# Side-chain swaps in a minibinder against a bacterial RNA-binding protein

The target is an RNA-binding protein, or possibly one domain of it, from a Paracoccaceae bacterium.

Target sequence: MKELEHCRIDKWLWACRFFKTRSISHKVVEHGKVRLNGRKLRKPSTLLRITDVITLTRGDSVIVVRVLSLPLHRGSAKNSADWYANI

Its site combines strand residues, including Val53, Thr55, Thr57, Val62 and Val64, with loop residues such as Arg35, Gly38, Lys40, Asp60 and Ile87. The 93-residue minibinder meets this surface with its first two helices.

Starting binder: HKERDFVEMVRKTIIRSLKRYKEEIRAMPPSERRRAFRQAREMHKLFIEQVIDLAKDQGLSERGFRRVARQIRKIGRKEFREFTKEVIKIIKQ

In silico complex, binder last:
């Protein structure tokens, strides 16, 4: 049985709790602060696929994650950690 | 300055990431440890590639970028070498 094939990167970042609100996630991508598979993104509606690699800075850390799942909703802290792998 | 701050951010992240891999390897069944080490090596290589790409977004000159990339690769090699030594100790017990 196939999982969902696509999810907007701004929604995904919010759903996985990288950002507190969808508005923040949207702005971060628009401002070129996120790279997908090594390329800088500016379009928050860019669709993700499972195995995509996302890179960004947050605070004093670099975050590099591989997409494992494409949820439709914001997760809890516990559940959302299963949707990506930290590299 | 921008170069120094970015390189230090990457250094801290590399150290934290490799420490996490080491702890995971220590906690797993002995039969899984060599495979996990090989996976950690591949993930470390991918991480280095991704952060060098990210360095392009730091507003550096071409020379500044080359300097930062060299520093990141040097840090990555040094830290992975130390990680390898620690994993070997774990595997040999």
């Amino acid at each position: 049985m196939k999982e969902l094939e696509h999810c907007r990167i701004d929604k995904w970042l919010w759903a996985c709790r990288f950002f507190k609100t969808r508005s923040i996630s949207h702005k971060v991508v628009e401002h070129g602060k996120v790279r997908l598979n090594g390329r800088k993104l500016r379009k928050p509606s860019t669709l993700l696929r499972i195995t995509d690699v996302i890179t960004l800075t947050r605070g004093d850390s670099v975050i590099v994650v591989r997409v494992l799942s494409l949820p439709l909703h914001r997760g809890s802290a516990k559940n959302s950690a299963d949707w990506y792998a930290n590299i | 300055h921008k170069e120094r701050d970015f390189v230090e951010m990457v250094r801290k992240t590399i150290i934290r990431s490799l420490k996490r891999y080491k702890e995971e390897i220590r906690a797993m069944p002995p039969s899984e440890r060599r495979r996990a080490f090989r996976q950690a090596r591949e993930m470390h290589k991918l991480f280095i590639e991704q952060v060098i790409d990210l360095a392009k977004d730091q507003g550096l000159s071409e020379r500044g970028f080359r300097r930062v990339a060299r520093q990141i690769r040097k840090i990555g090699r040094k830290e992975f070498r130390e990680f390898t030594k620690e994993v070997i100790k774990i595997i040999k017990q």

All structures and binding effects described here are computed rather than measured. Each variant is made from, and compared with, the best design so far, called the template.

1. Met43Lys replaces a helix 2 methionine that rests against target Ile87. Following this swap, the complex is predicted to be more stable, and the variant becomes the template. Lys43 only grazes Ile87, so the contacts do not explain the gain.

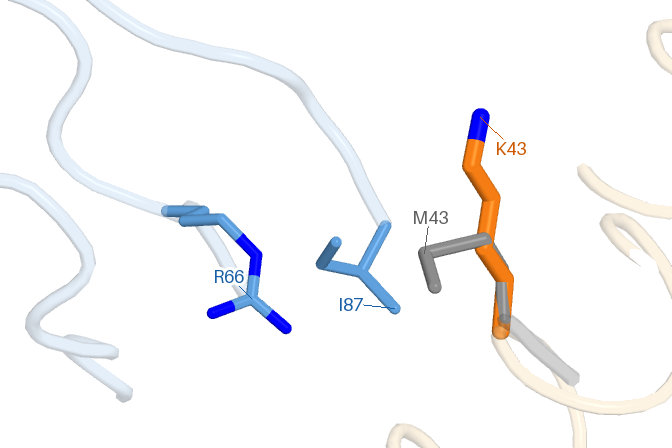
Met43Lys near target Arg66 and Ile87, with the old side chain gray, the new one orange and target residues blue. Throughout, dashed lines are the polar contacts of just the one model drawn; the text counts only contacts that most of the models share.

2. Leu54Gln and Asp57Asn alter helix 2, where the leucine lies against target Thr55, Leu56 and Thr57, and the aspartate forms salt bridges with target Arg35 and Lys40. The pair seems highly unfavorable to predicted binding. No reliable bound arrangement emerges. Losing either nonpolar packing or charge pairing could be responsible.

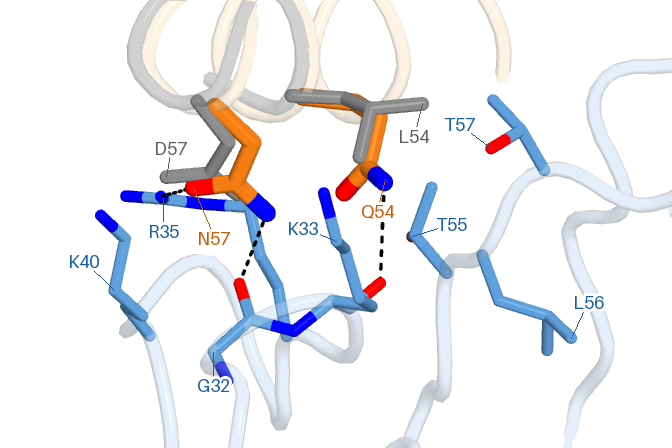
Leu54Gln and Asp57Asn with target Arg35, Lys40, Thr55, Leu56 and Thr57.

3. Val10Tyr changes a helix 1 residue that brushes target Val62, and Lys56Glu a helix 2 residue that lies against target Arg35. In short, much worse binding is expected. The binder's placement becomes uncertain. Crowding by tyrosine or the charge reversal may be the cause, but their effects cannot be separated.

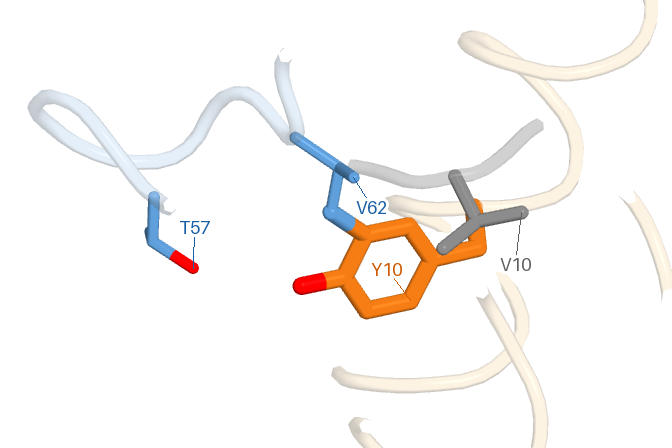
Val10Tyr with target Thr57 and Val62.

4. Arg20His, in helix 1, accompanies Lys43Met. The arginine lightly touches target Asn86 and Ile87, and the lysine grazes that same isoleucine. Following these swaps, the modelled complex is far less stable and has no dependable geometry. Suspicion falls on His20, the only difference from the starting design, although undoing Lys43 probably contributes.

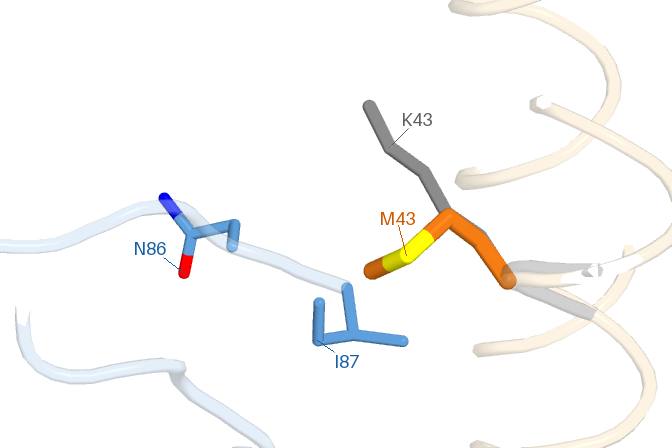
Lys43Met, overlaid on the template's pose, with target Asn86 and Ile87.

5. Gln58Phe changes a helix 2 residue with no persistent target contact. Placed in the template, it appears strongly unfavorable to predicted binding. Phe58 finds no lasting partner either, while binder Leu54 loses its contact with target Leu56. The effect is presumably indirect.

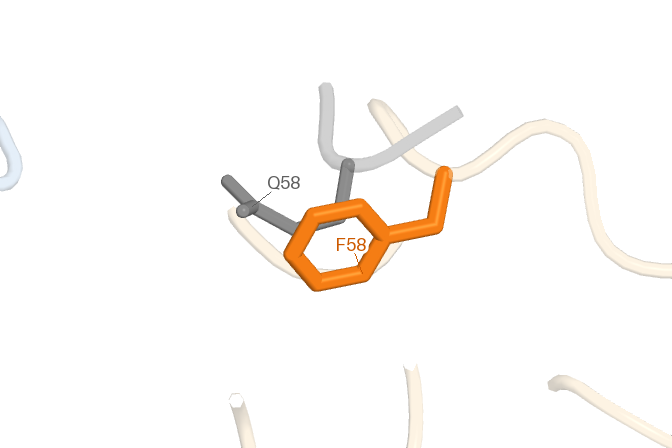
Gln58Phe, with no target residue close enough to be drawn.

6. Asp53Met replaces a helix 2 residue that leans on target Arg35 and hydrogen bonds to it through the binder backbone. The prediction, in brief, is essentially no change, and the template stays. Met53 keeps both interactions, plausibly because a backbone bond needs no particular side chain.

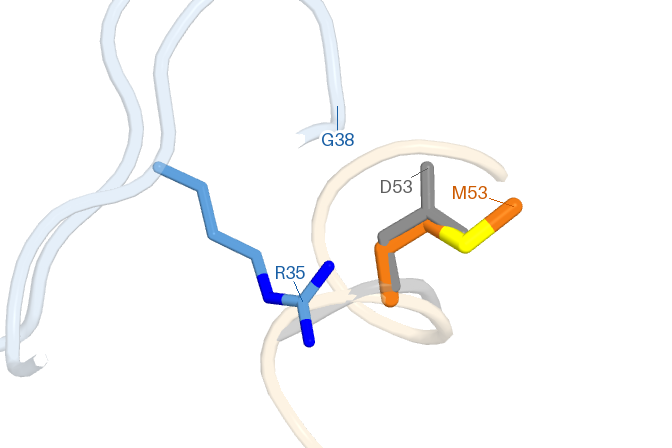
Asp53Met with target Arg35 and Gly38.

7. Asp57Asn, now alone, changes the salt-bridge partner of target Arg35 and Lys40. Following the swap, the complex is predicted to be much less stable. Asn57 touches and hydrogen bonds to target Arg35 and bonds to the backbone of target Gly32, while binder Leu54 also reaches that arginine. Since asparagine is nearly the size of aspartate, the missing negative charge is the likely cause: neutral hydrogen bonds apparently cannot replace these salt bridges.

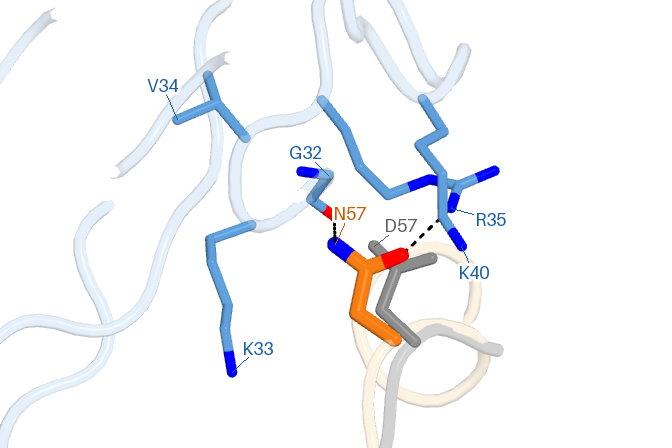
Asp57Asn with target Gly32, Arg35 and Lys40.

8. Ser17Asn enlarges a helix 1 residue that skims target Ile87. The swap seems favorable to predicted binding and joins Lys43 in the template. Asn17 itself still only skims Ile87, but binder Arg20 now hydrogen bonds to that residue's backbone and binder Tyr21 settles against it. Binder Val51 gains contact with target Val62, while binder Leu54 leaves target Leu56. The benefit may come from the way the neighbors are seated.

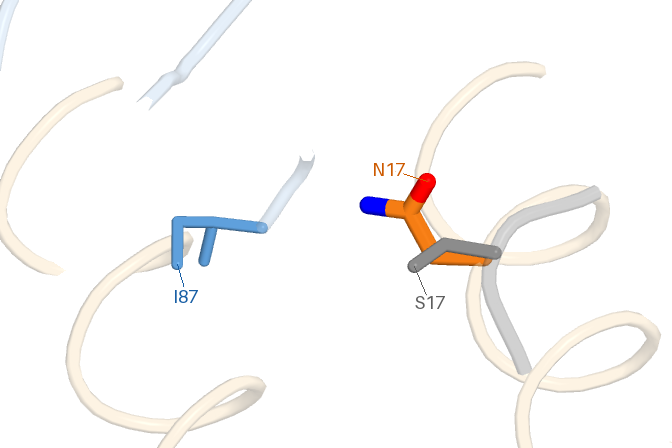
Ser17Asn with target Ile87.

9. Gln50Ala shortens a helix 2 residue that lies across target Val53, Thr55 and Val64 and hydrogen bonds to target Thr55 and the Gly38 backbone. In short, much weaker binding is expected. Ala50 reaches only Val64. Binder Leu54 gains target Thr57, but binder Arg20, Tyr21 and Lys43 lose interactions with target Ile87. Glutamine probably anchors the helix through both reach and hydrogen bonding.

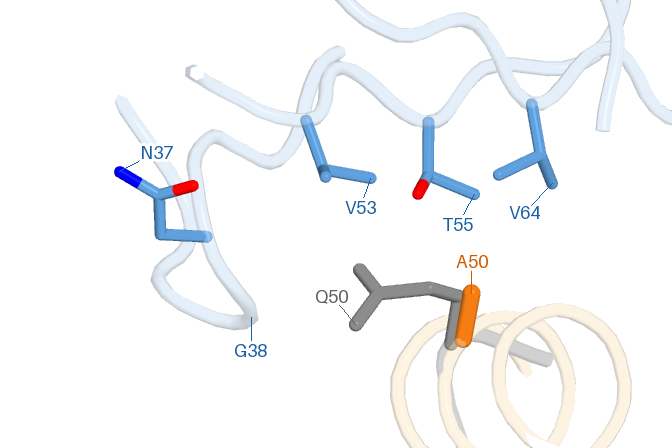
Gln50Ala with target Gly38, Val53, Thr55 and Val64.

10. Gln50Ser puts a small polar residue at the same position over the target strands. Following this swap, the modelled complex is less stable. Ser50 touches target Thr55 and Val64 without the glutamine's hydrogen bonds, and binder Tyr21 loses target Ile87, among other shifts. The hydroxyl apparently sits too close to the helix to reach the same partners.

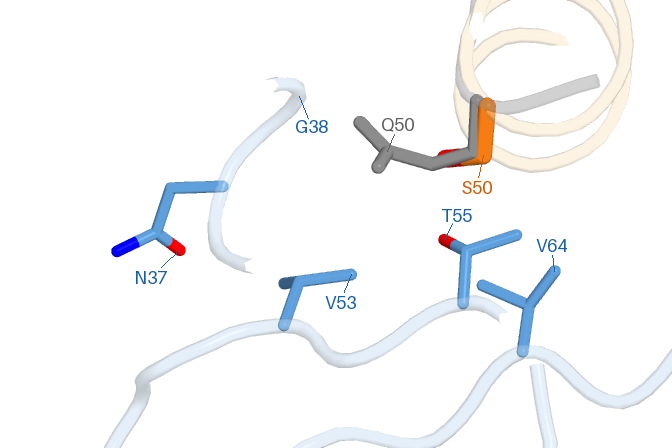
Gln50Ser with target Gly38, Val53, Thr55 and Val64.

11. Lys12Arg changes a helix 1 residue that has no consistent target partner. It seems inconsequential for predicted binding and is not kept. Arg12 does form a salt bridge with target Asp60, but the cost of ordering and desolvating a flexible side chain may cancel the benefit.

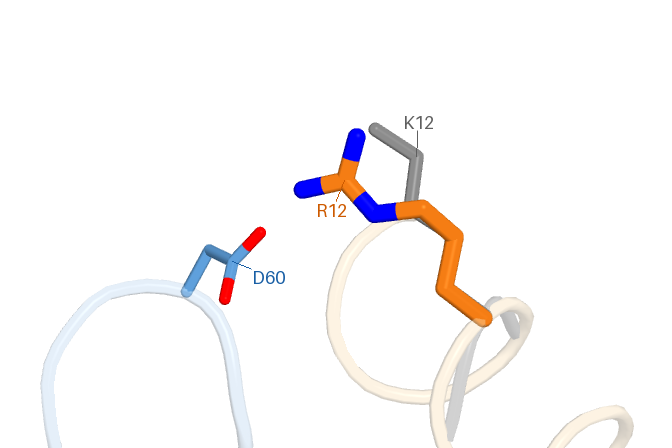
Lys12Arg with target Asp60.

12. Thr13Phe replaces a helix 1 threonine that sits against target Val62 and hydrogen bonds to its backbone. The prediction, in brief, is far worse binding. The binder can no longer be placed with confidence. Phenylalanine lacks the hydroxyl and is probably too large for so close an approach to the strand.

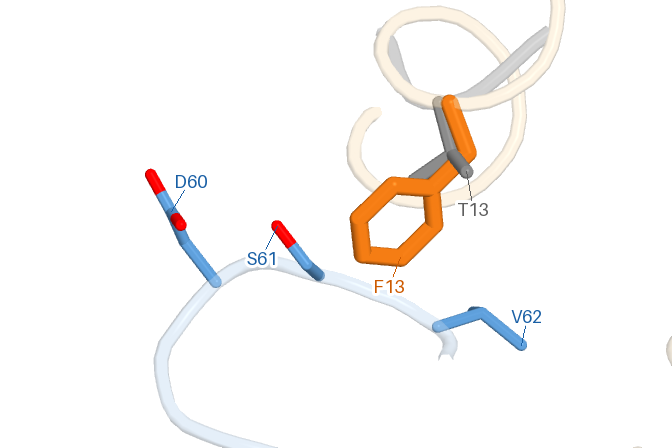
Thr13Phe, overlaid on the template's pose, with target Asp60, Ser61 and Val62.

13. Asp53Glu is combined with Gln58Phe. In this template the aspartate contacts target Gly38, and the glutamine has no regular partner. Following both swaps, the complex is predicted to be less stable. Glu53 keeps the Gly38 contact and adds a backbone hydrogen bond to target Arg35, while binder Tyr21 loses target Ile87. Variant 5 makes Phe58 a suspect, though this pair does not isolate it.

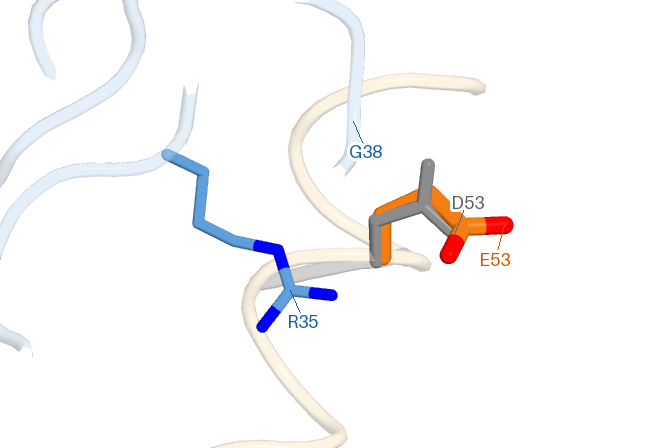
Asp53Glu with target Arg35 and Gly38.

14. Asn17Met puts a longer, nonpolar side chain where asparagine just reaches target Ile87. In the template, it appears very unfavorable to predicted binding. Met17 lies more fully against Ile87, but binder Lys43 loses its contact there. The two may compete for space, although that hardly explains so large a drop.

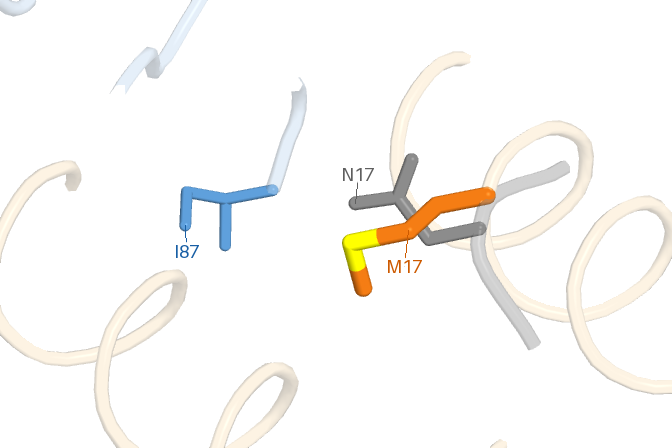
Asn17Met with target Ile87.

15. Gln50Ser and Asp53Glu change two neighbors of target Gly38, the glutamine also spanning target Val53, Thr55 and Val64. In short, worse binding is expected. Glu53 gains a salt bridge and a backbone hydrogen bond to target Arg35, but Ser50 retains only Val64, and binder Arg20 and Tyr21 lose their hold on target Ile87. The new charge pair apparently cannot make up for the glutamine.

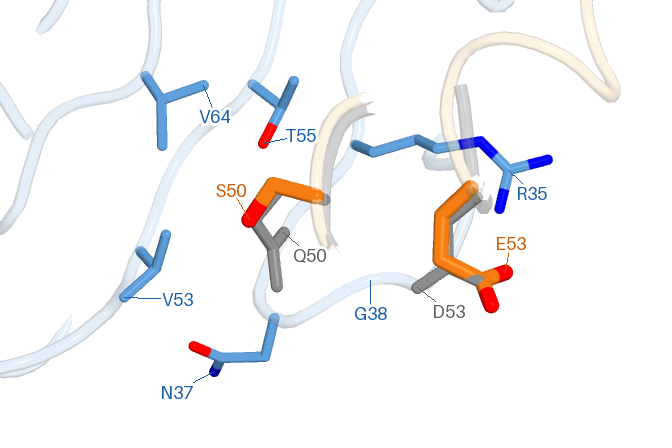
Gln50Ser and Asp53Glu with target Arg35, Gly38, Val53, Thr55 and Val64.

16. Lys56Phe removes a positive charge lying close to the like-charged target Arg35. Following this swap, the modelled complex is far less stable. Phe56 makes no lasting target contact. Relieving repulsion would ordinarily help, so the contacts leave this result unexplained.

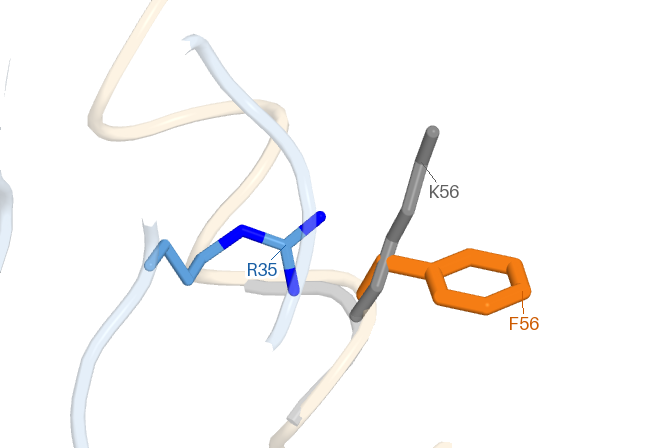
Lys56Phe with target Arg35.

17. Arg4Glu and Thr13Ser both alter helix 1. The arginine has no sustained target contact, while the threonine touches target Val62 and bonds to its backbone. Together they seem favorable to predicted binding, and both enter the template. Ser13 keeps the hydrogen bond without the packing, and Glu4 finds no steady partner. A smaller hydroxyl residue may fit better, or the charge reversal may help indirectly; neither swap can be credited alone.

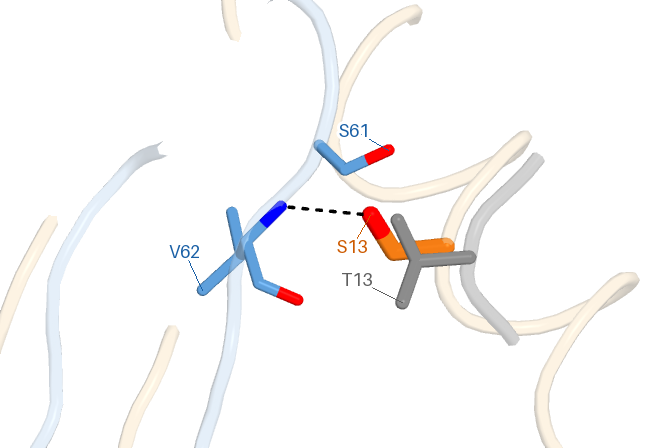
Thr13Ser with target Ser61 and Val62.

18. Gln50Leu replaces the glutamine, which now rests on target Val53 and Val64 and hydrogen bonds to target Thr55. The prediction, in brief, is weaker binding. Leu50 only brushes these residues and target Asn37 and Gly38. Surrounding contacts rearrange, with binder Asn17 bonding to the backbone of target Ile87 and binder Leu46 leaving that residue. Nonpolar bulk seems a poor substitute for a long side chain with a polar tip.

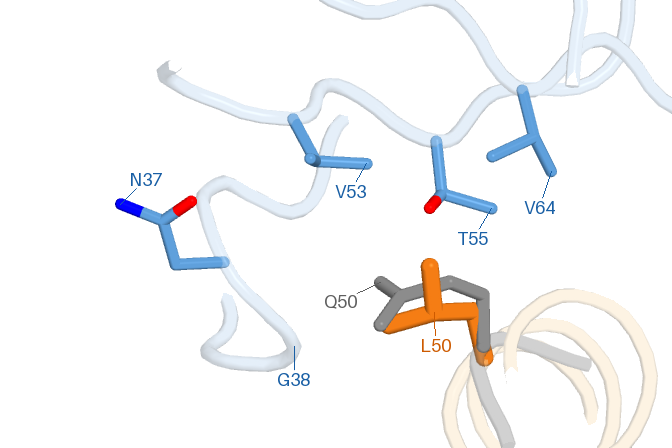
Gln50Leu with target Asn37, Gly38, Val53, Thr55 and Val64.

The best design overall is variant 17, which carries Arg4Glu, Thr13Ser, Ser17Asn and Met43Lys and is predicted to bind far better than the starting design.

Final binder: HKEEDFVEMVRKSIIRNLKRYKEEIRAMPPSERRRAFRQAREKHKLFIEQVIDLAKDQGLSERGFRRVARQIRKIGRKEFREFTKEVIKIIKQ

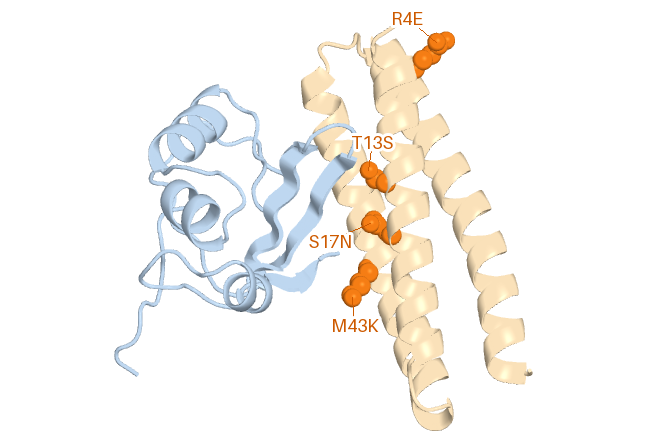
The final complex, with the target pale blue, the binder pale orange and side chains that differ from the start as orange spheres.

The predictions favor a binder that covers the target strands with nonpolar side chains and secures them with well-placed polar ones. Binder Met9, Phe47, Val51 and Leu54 gather around target Val62, though none is varied alone. The clearest preferences are a negative charge at binder position 57, facing target Arg35 and Lys40, and glutamine at 50, long enough to cross target Val53 and Val64 and bond to Thr55. Binder position 13 suits a small hydroxyl residue that can bond to the backbone of target Val62. Around target Ile87, the favored arrangement has binder Asn17 and Lys43, with Arg20, Tyr21 and Leu46 supplying further contacts.

The predictions disfavor neutralizing binder Asp57, replacing Gln50 with a short or nonpolar residue, and placing methionine at 17 or phenylalanine at 13, 56 or 58. Arginine at 12 and methionine at 53 are tolerated without gain. An added contact alone does not ensure better predicted binding, so each swap is best judged together with what its neighbors keep or lose.